Biochemist: The target is the addiction module toxin RelE from Chitinophagaceae.

Target sequence: MSYEIVLQSEAIWDLQEAFDWYENRKKGLGFEFIEELESGYLKISEHPLRYPPINTQFRRIRINRFPYLVVYEVEGNSVIINSVRHVKRKPKY

Starting minibinder: MSEEEKRRAVRESLEKMREYREVLEEAQRLIRAGEAELRDLPTKWLLMLKIFYYAHIAKLFSSDPDVQRAADDYERFAESFKADFFDFVRANR

Predicted complex (target, then binder):
């Protein structure tokens, strides 16, 4: 039994931006990012409560190979992907 | 990778893109008609990215001009869909 993955609009924009960024760095790299993202989705959809929460509402997983975190919550039989964020931004130093 | 494995990957990629395009053409029509439903957006966005993915695979494993042209046509469709999709997402935030 697996949960339905639902991406919020913010997450869709985040993912498109990341995909575009990797494709601009190297043709094909964005597709590798999508492949790892899909692997992460499968893990979440099958075992959404396996990962520790970051607070009372949200949980977080890291995409393999790429420095991105998927922030999600579980609602009923759905996993709501709220955002996809770079692990951290480089400081201006 | 054997020639047989490459031909299988190309055939499967073309079939997947055909299936996804059929779904996305309907979604595109609904978006253009002002009848699209927001809850279907995440699935449509993912299918769009999968078209780009399978087009890349098909072109990687085949030098056949017919396959190259088919993959290019799928990519052109996916770009058209992307434009309509993100206009809709922005308008229905």
């Amino acid at each position: 039994m697996s949960y339905e993955i639902v991406l919020q609009s913010e997450a869709i924009w985040d993912l498109q931006e990341a995909f575009d960024w990797y494709e601009n760095r190297k043709k094909g790299l964005g597709f590798e990012f999508i492949e790892e993202l899909e692997s992460g989705y499968l893990k979440i959809s099958e075992h959404p409560l396996r990962y520790p929460p970051i607070n009372t509402q949200f949980r977080r997983i890291r995409i393999n190979r790429f420095p991105y975190l998927v922030v999600y919550e579980v609602e009923g039989n759905s996993v709501i992907i709220n955002s996809v964020r770079h692990v951290k931004r480089k400081p201006k130093y | 990778m054997s020639e047989e494995e490459k031909r299988r990957a190309v055939r499967e990629s073309l079939e997947k893109m055909r299936e996804y395009r059929e779904v996305l053409e309907e979604a595109q029509r609904l978006i253009r008609a002002g009848e699209a439903e927001l809850r279907d957006l995440p699935t449509k966005w993912l299918l769009m990215l999968k078209i780009f993915y399978y087009a890349h695979i098909a072109k990687l494993f085949s030098s056949d001009p017919d396959v190259q042209r088919a993959a290019d046509d799928y990519e052109r469709f996916a770009e058209s869909f992307k434009a309509d999709f993100f206009d809709f997402v922005r308008a229905n935030r």

Structural biologist: However plausible, the structures and binding effects here are computed, not measured.

Biochemist: What do Y53L and F86V do together in the binder?

Structural biologist: The predicted effect is negative. Tyr53 in helix 2 originally rests against the target's Phe31, and Phe86 in helix 3 against its Ile12, Trp13 and Gln16. The mutant cannot be placed reliably, and neither replacement can be blamed alone.

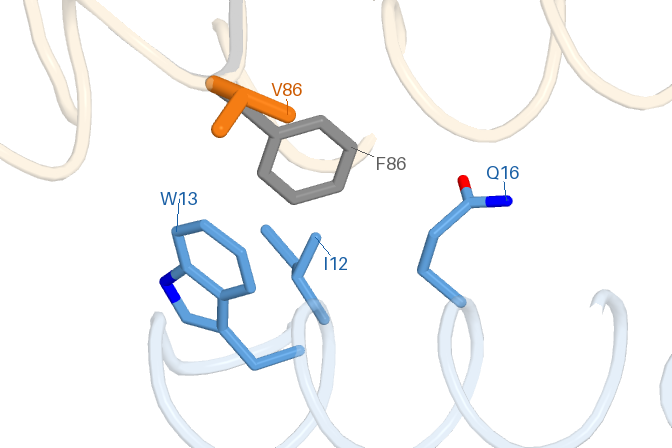
F86V laid onto the parent's pose, with the old side chain gray, the new one orange and target residues Ile12, Trp13 and Gln16 blue. Dashes in these pictures mark polar contacts in a single prediction; only those that persist from model to model count as bonds in the text.

Biochemist: What about R90V, in helix 3?

Structural biologist: Computed binding is essentially unchanged. Valine sits against the target's Trp13, which arginine only grazes, but that contact brings no evident benefit. The parent sequence keeps Arg90.

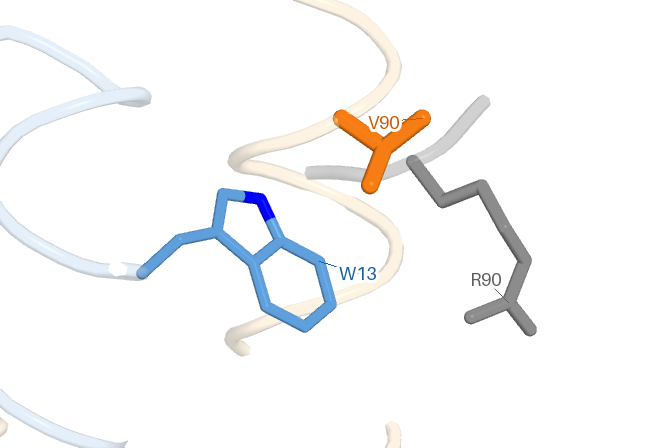
R90V beside target Trp13.

Biochemist: And W45I, in helix 2?

Structural biologist: The modelled interface improves, so Ile45 enters the parent sequence. Tryptophan touches the target's Leu7, Ile12 and Leu15 and hydrogen-bonds to Gln16, while isoleucine keeps only Leu15. However, binder Leu46 now reaches that leucine too, and binder Arg39 gains contact with target Val6 and a hydrogen bond to Ser78. A smaller side chain may let the helix settle better.

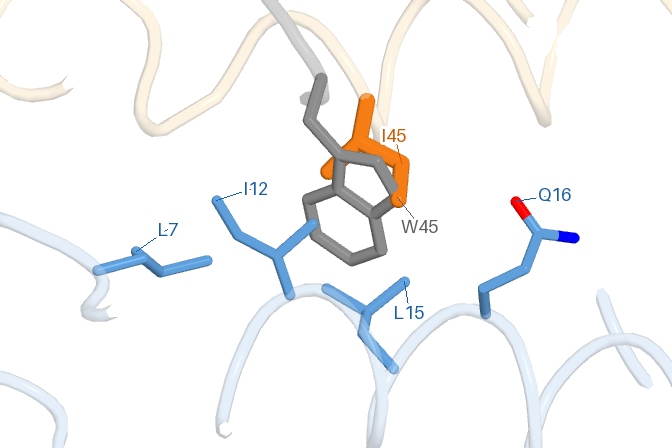
W45I with target Leu7, Ile12, Leu15 and Gln16.

Biochemist: How does Y53V fare?

Structural biologist: Computed binding goes down sharply. Tyrosine lies against the target's Gly28 and Phe31, whereas the mutant has no dependable pose. Valine is probably too short to cover that surface.

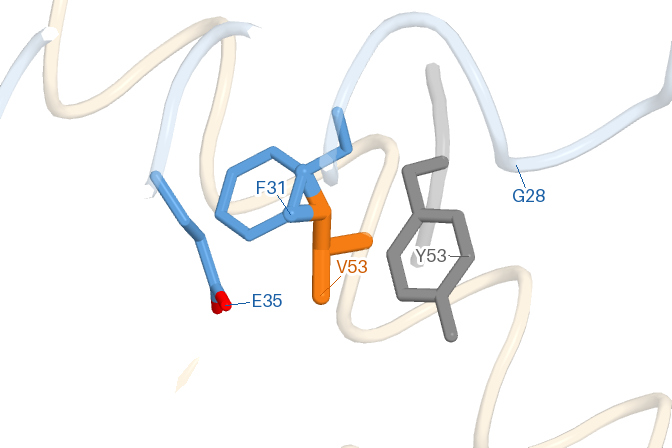
Y53V with target Gly28, Phe31 and Glu35.

Biochemist: What happens with F86Q?

Structural biologist: It is strongly disfavored by the calculation, which finds no convincing placement for the binder. A flexible, polar glutamine presumably cannot replace the ring lying against the target's Ile12, Trp13 and Gln16.

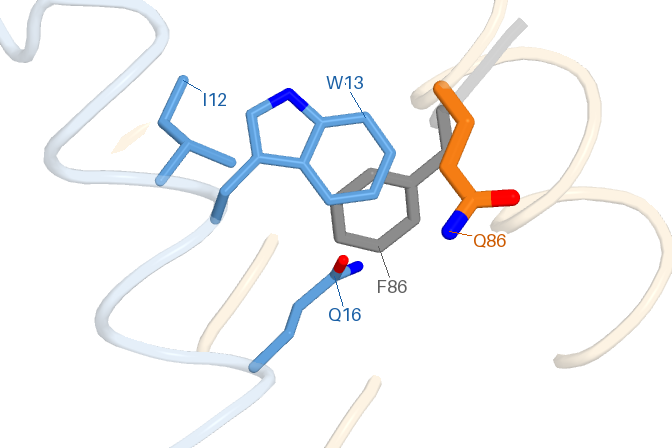
F86Q with target Ile12, Trp13 and Gln16.

Biochemist: And R93E, at the binder's C-terminus?

Structural biologist: The predicted effect is strongly positive, and Glu93 joins the parent sequence. Arginine hardly reaches the target's Ser9, while glutamate rests against it and hydrogen-bonds to Trp13, whose indole NH suits a carboxylate partner. Binder Arg90 also settles against that tryptophan.

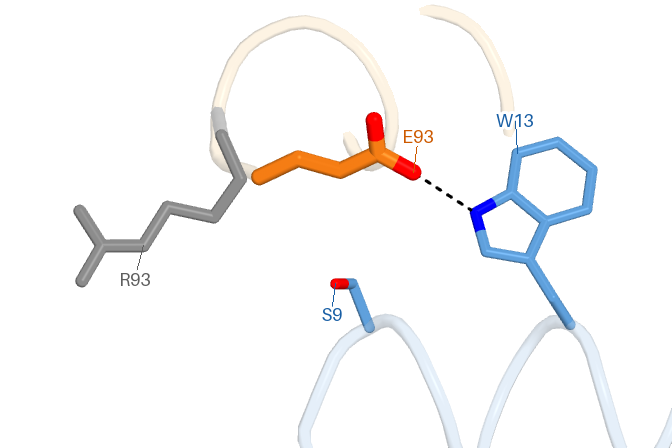
R93E beside target Ser9 and Trp13.

Biochemist: What does F86V do by itself?

Structural biologist: The modelled interface deteriorates badly. Valine keeps contact with the target's Trp13 but loses Ile12 and Gln16, suggesting that hydrophobicity without reach is insufficient here.

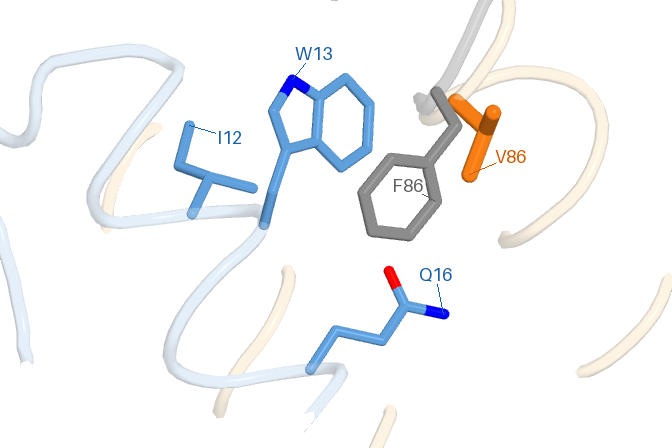
F86V with target Ile12, Trp13 and Gln16.

Biochemist: How about H56Q, in helix 2?

Structural biologist: Computed binding goes down. Histidine leans on Lys27 in a target loop, while glutamine only brushes that lysine and Glu23. The ring may offer the lysine a better packing surface.

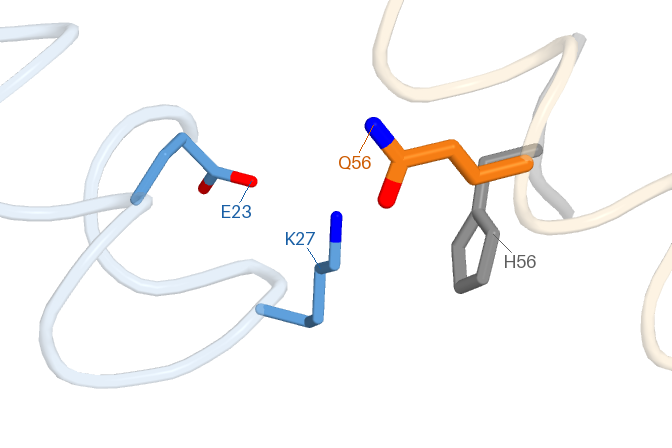
H56Q near target Glu23 and Lys27.

Biochemist: What comes of pairing K50V with Y53F?

Structural biologist: The calculation strongly disfavors this mutant and gives it no trustworthy pose. In the parent, binder Lys50 lies along the target's Phe31 and Ile34 and forms salt bridges with Glu35 and Glu38. Valine removes that charge, while phenylalanine removes the hydroxyl from the ring beside target Gly28 and Phe31. Either loss could matter.

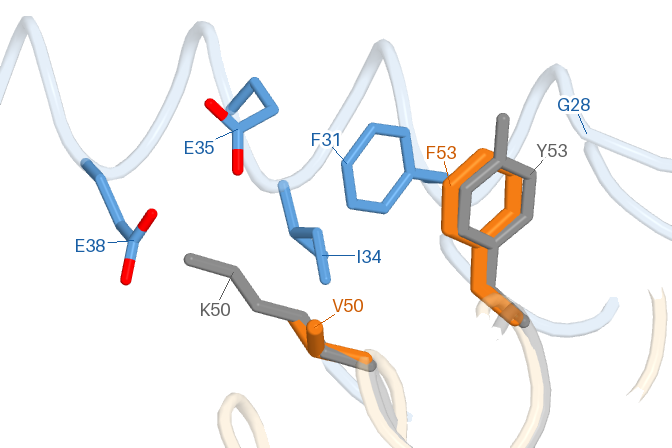
K50V and Y53F laid onto the parent's pose, with target Gly28, Phe31, Ile34, Glu35 and Glu38.

Biochemist: And the replacement I45F?

Structural biologist: Its predicted effect is negative. Phenylalanine touches the target's Ile12 and Gln16 as well as Leu15, but binder Leu46 loses its hold on that leucine. As with tryptophan, the ring seems to gain contacts at its neighbor's expense.

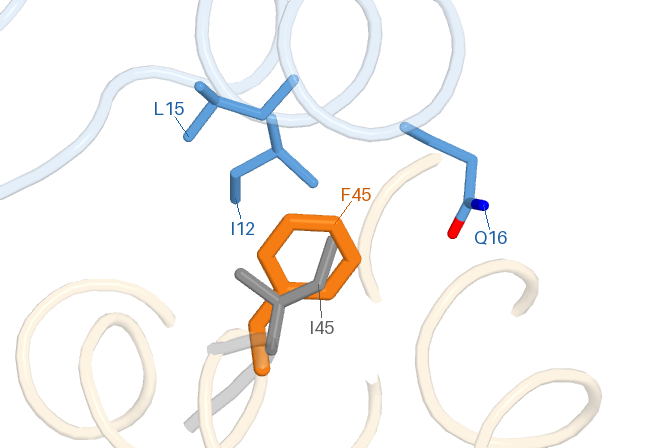
I45F with target Ile12, Leu15 and Gln16.

Biochemist: What about Y53Q with E93F?

Structural biologist: Computed binding goes down steeply, and the binder's position becomes uncertain. The mutant gives up both the ring against target Gly28 and Phe31 and the carboxylate that hydrogen-bonds to target Trp13, so their shares cannot be separated.

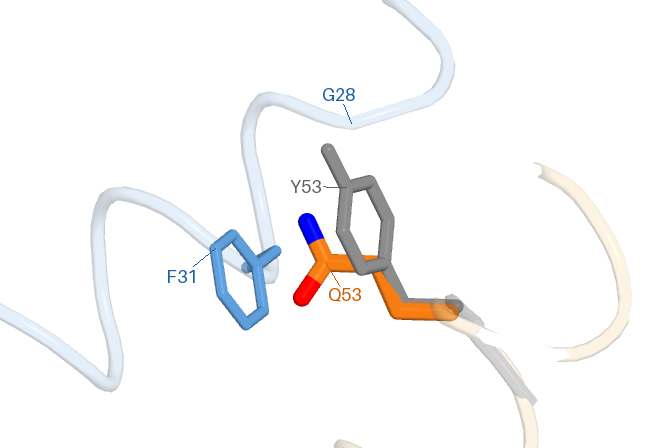
Y53Q laid onto the parent's pose, with target Gly28 and Phe31.

Biochemist: How does F86H compare?

Structural biologist: The predicted effect is about neutral, and the parent sequence retains Phe86. Histidine loses the target's Ile12 but stays against Trp13 and Gln16, adding a hydrogen bond to the latter. Given the valine and glutamine results, a flat ring appears to be what counts.

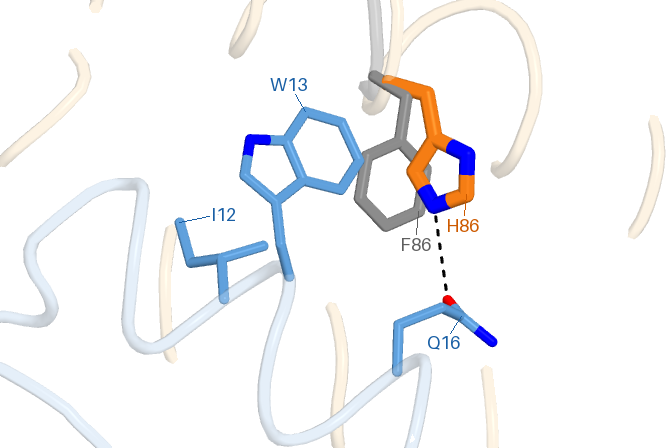
F86H with target Ile12, Trp13 and Gln16.

Biochemist: And E93S?

Structural biologist: The modelled interface deteriorates. Serine hydrogen-bonds to the target's Ser9, but the bond to Trp13 disappears, as does binder Arg90's contact with that ring. Serine probably lacks the necessary reach.

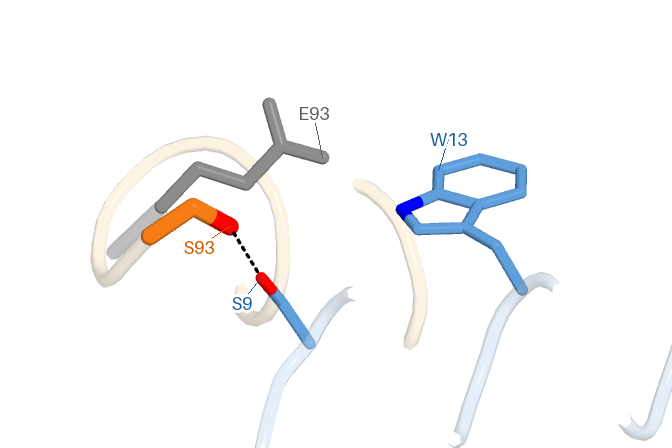
E93S beside target Ser9 and Trp13.

Biochemist: What does I45Y do?

Structural biologist: It has a large negative predicted effect. Tyrosine keeps the target's Leu15, adds Ile12 and hydrogen-bonds to Gln16. Yet binder Leu46, Tyr53 and Tyr54 lose contact with target Leu15, Gly28 and Phe31, respectively, as though the bulky ring unseats helix 2.

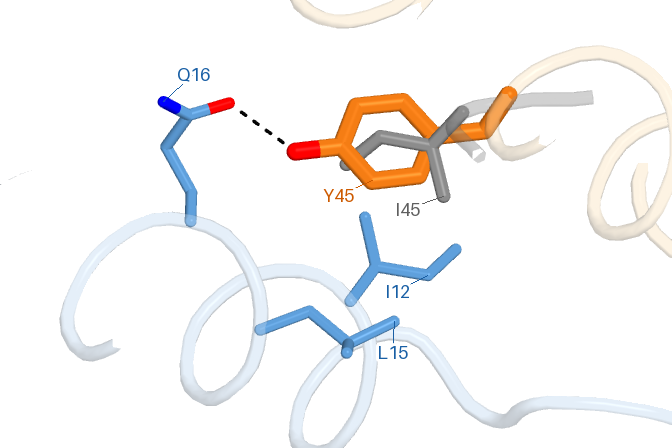
I45Y with target Ile12, Leu15 and Gln16.

Biochemist: How about V89F, in helix 3?

Structural biologist: This replacement is heavily disfavored by the calculation. Valine nestles among the target's Ser9, Ile12 and Trp13, whereas phenylalanine loses Trp13. The site seems to suit a compact side chain.

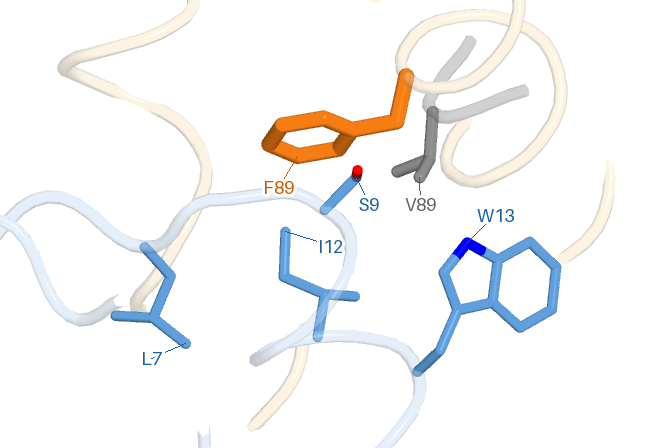
V89F with target Leu7, Ser9, Ile12 and Trp13.

Biochemist: And Y53I?

Structural biologist: The modelled interface deteriorates greatly. Isoleucine retains the target's Phe31 but exchanges Gly28 for Phe19, and binder Arg39 loses a salt bridge to target Glu4. Like valine, this branched side chain appears a poor substitute for a broad ring.

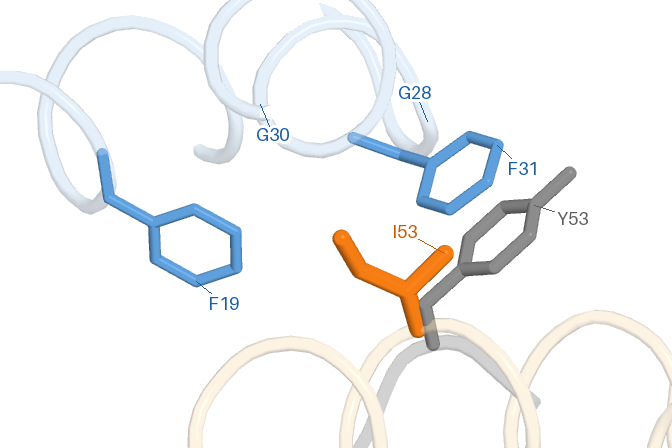
Y53I with target Phe19, Gly28, Gly30 and Phe31.

Biochemist: What happens when L49I accompanies Y53G?

Structural biologist: Computed binding goes far down. Binder residue 49 shifts from the target's Phe19 and Ile34 to Leu15, Gln16 and Phe19, while glycine scarcely meets Phe19 and Phe31. Binder Leu38, Arg39 and Pro42 gain contacts along a target strand, but binder Ile45 and Leu46 lose target Leu15, and binder His56 loses target Lys27. The pair seems to reposition the helix.

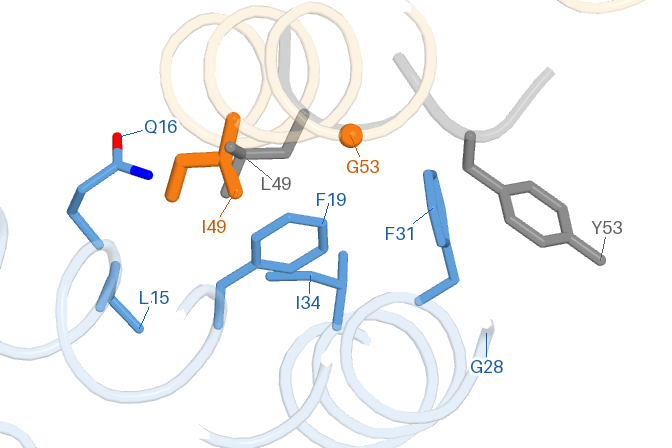
L49I and Y53G with target Leu15, Gln16, Phe19, Gly28, Phe31 and Ile34.

Biochemist: What about P42S with L49M, both in helix 2?

Structural biologist: Computed binding goes up substantially, and both enter the parent sequence. Proline touches the target's Val6 and Leu7; serine keeps Leu7 and hydrogen-bonds to its backbone. Flexible methionine retains leucine's contacts with target Phe19 and Ile34 while adding Leu15 and Gln16. Binder Arg39 also gains a salt bridge to target Glu75, and binder Thr43 meets target Ile5. The credit belongs to the pair, since neither is tested alone.

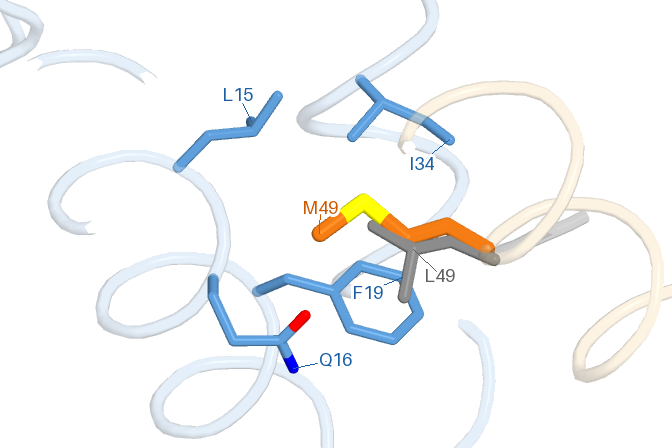
L49M with target Leu15, Gln16, Phe19 and Ile34.

Biochemist: And L46M with K50L?

Structural biologist: The predicted effect is negative. Methionine adds the target's Tyr41 to the existing contacts with Leu15, Ile34 and Glu38. Leucine at binder position 50 keeps target Phe31 but loses Ile34 and the salt bridge to Glu38. Binder Tyr54 also leaves target Phe31, and binder Asp40 approaches the like-charged target Glu4. Poorer electrostatics may outweigh the added packing.

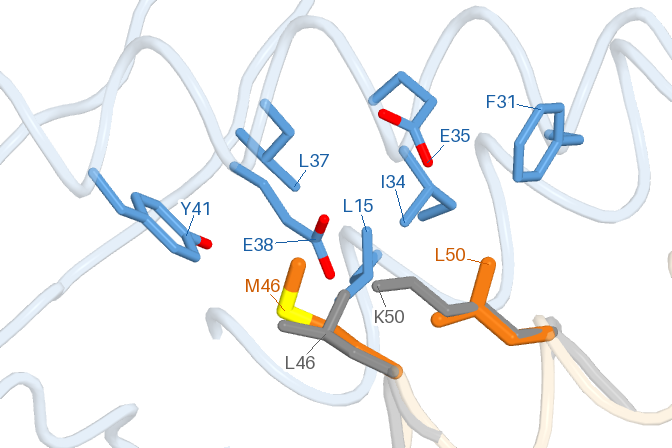
L46M and K50L with target Leu15, Phe31, Ile34, Glu35, Leu37, Glu38 and Tyr41.

Biochemist: Which sequence comes out best overall?

Structural biologist: The one carrying P42S, W45I, L49M and R93E. Its interface is confidently modelled, and its predicted binding is far better than the starting design's.

Final sequence: MSEEEKRRAVRESLEKMREYREVLEEAQRLIRAGEAELRDLSTKILLMMKIFYYAHIAKLFSSDPDVQRAADDYERFAESFKADFFDFVRANE

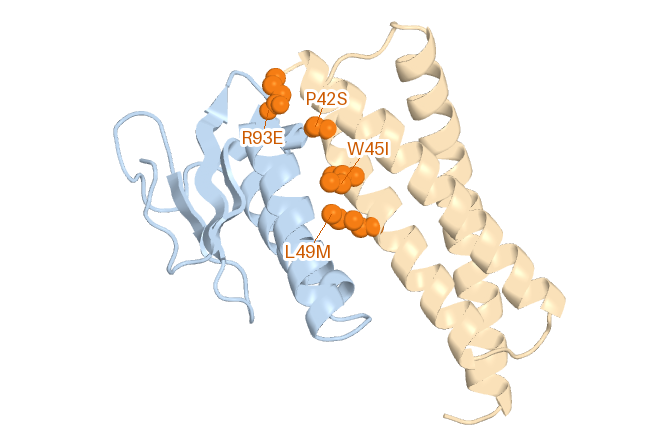
The final complex, with the target pale blue, the binder pale orange and side chains that differ from the start as orange spheres.

Biochemist: So what does this target want from a binder?

Structural biologist: Along binder helix 2, the predictions favor nonaromatic hydrophobic side chains, Ile45, Leu46 and Met49, over the target patch formed by Leu15, Phe19 and Ile34. Met49 is supported together with Ser42, a small hydrogen-bonding residue beside the target's strand. Binder Tyr53 and His56 supply rings against target Phe31 and Lys27. Positive charges at binder positions 39 and 50 pair with target Glu75 and Glu38, although neither is tested in isolation.

Around the target's Ile12 and Trp13, the predictions favor a ring at binder position 86, either phenylalanine or histidine, and a compact valine at 89. Glutamate is preferred at 93, though in the final model it rests on target Ser9 without the earlier hydrogen bond to Trp13.

The calculations argue against aromatic bulk at binder positions 45 and 89, valine or isoleucine at 53, glutamine at 56, and valine or glutamine at 86. Extra contacts at one position can be a poor trade when its neighbors lose theirs.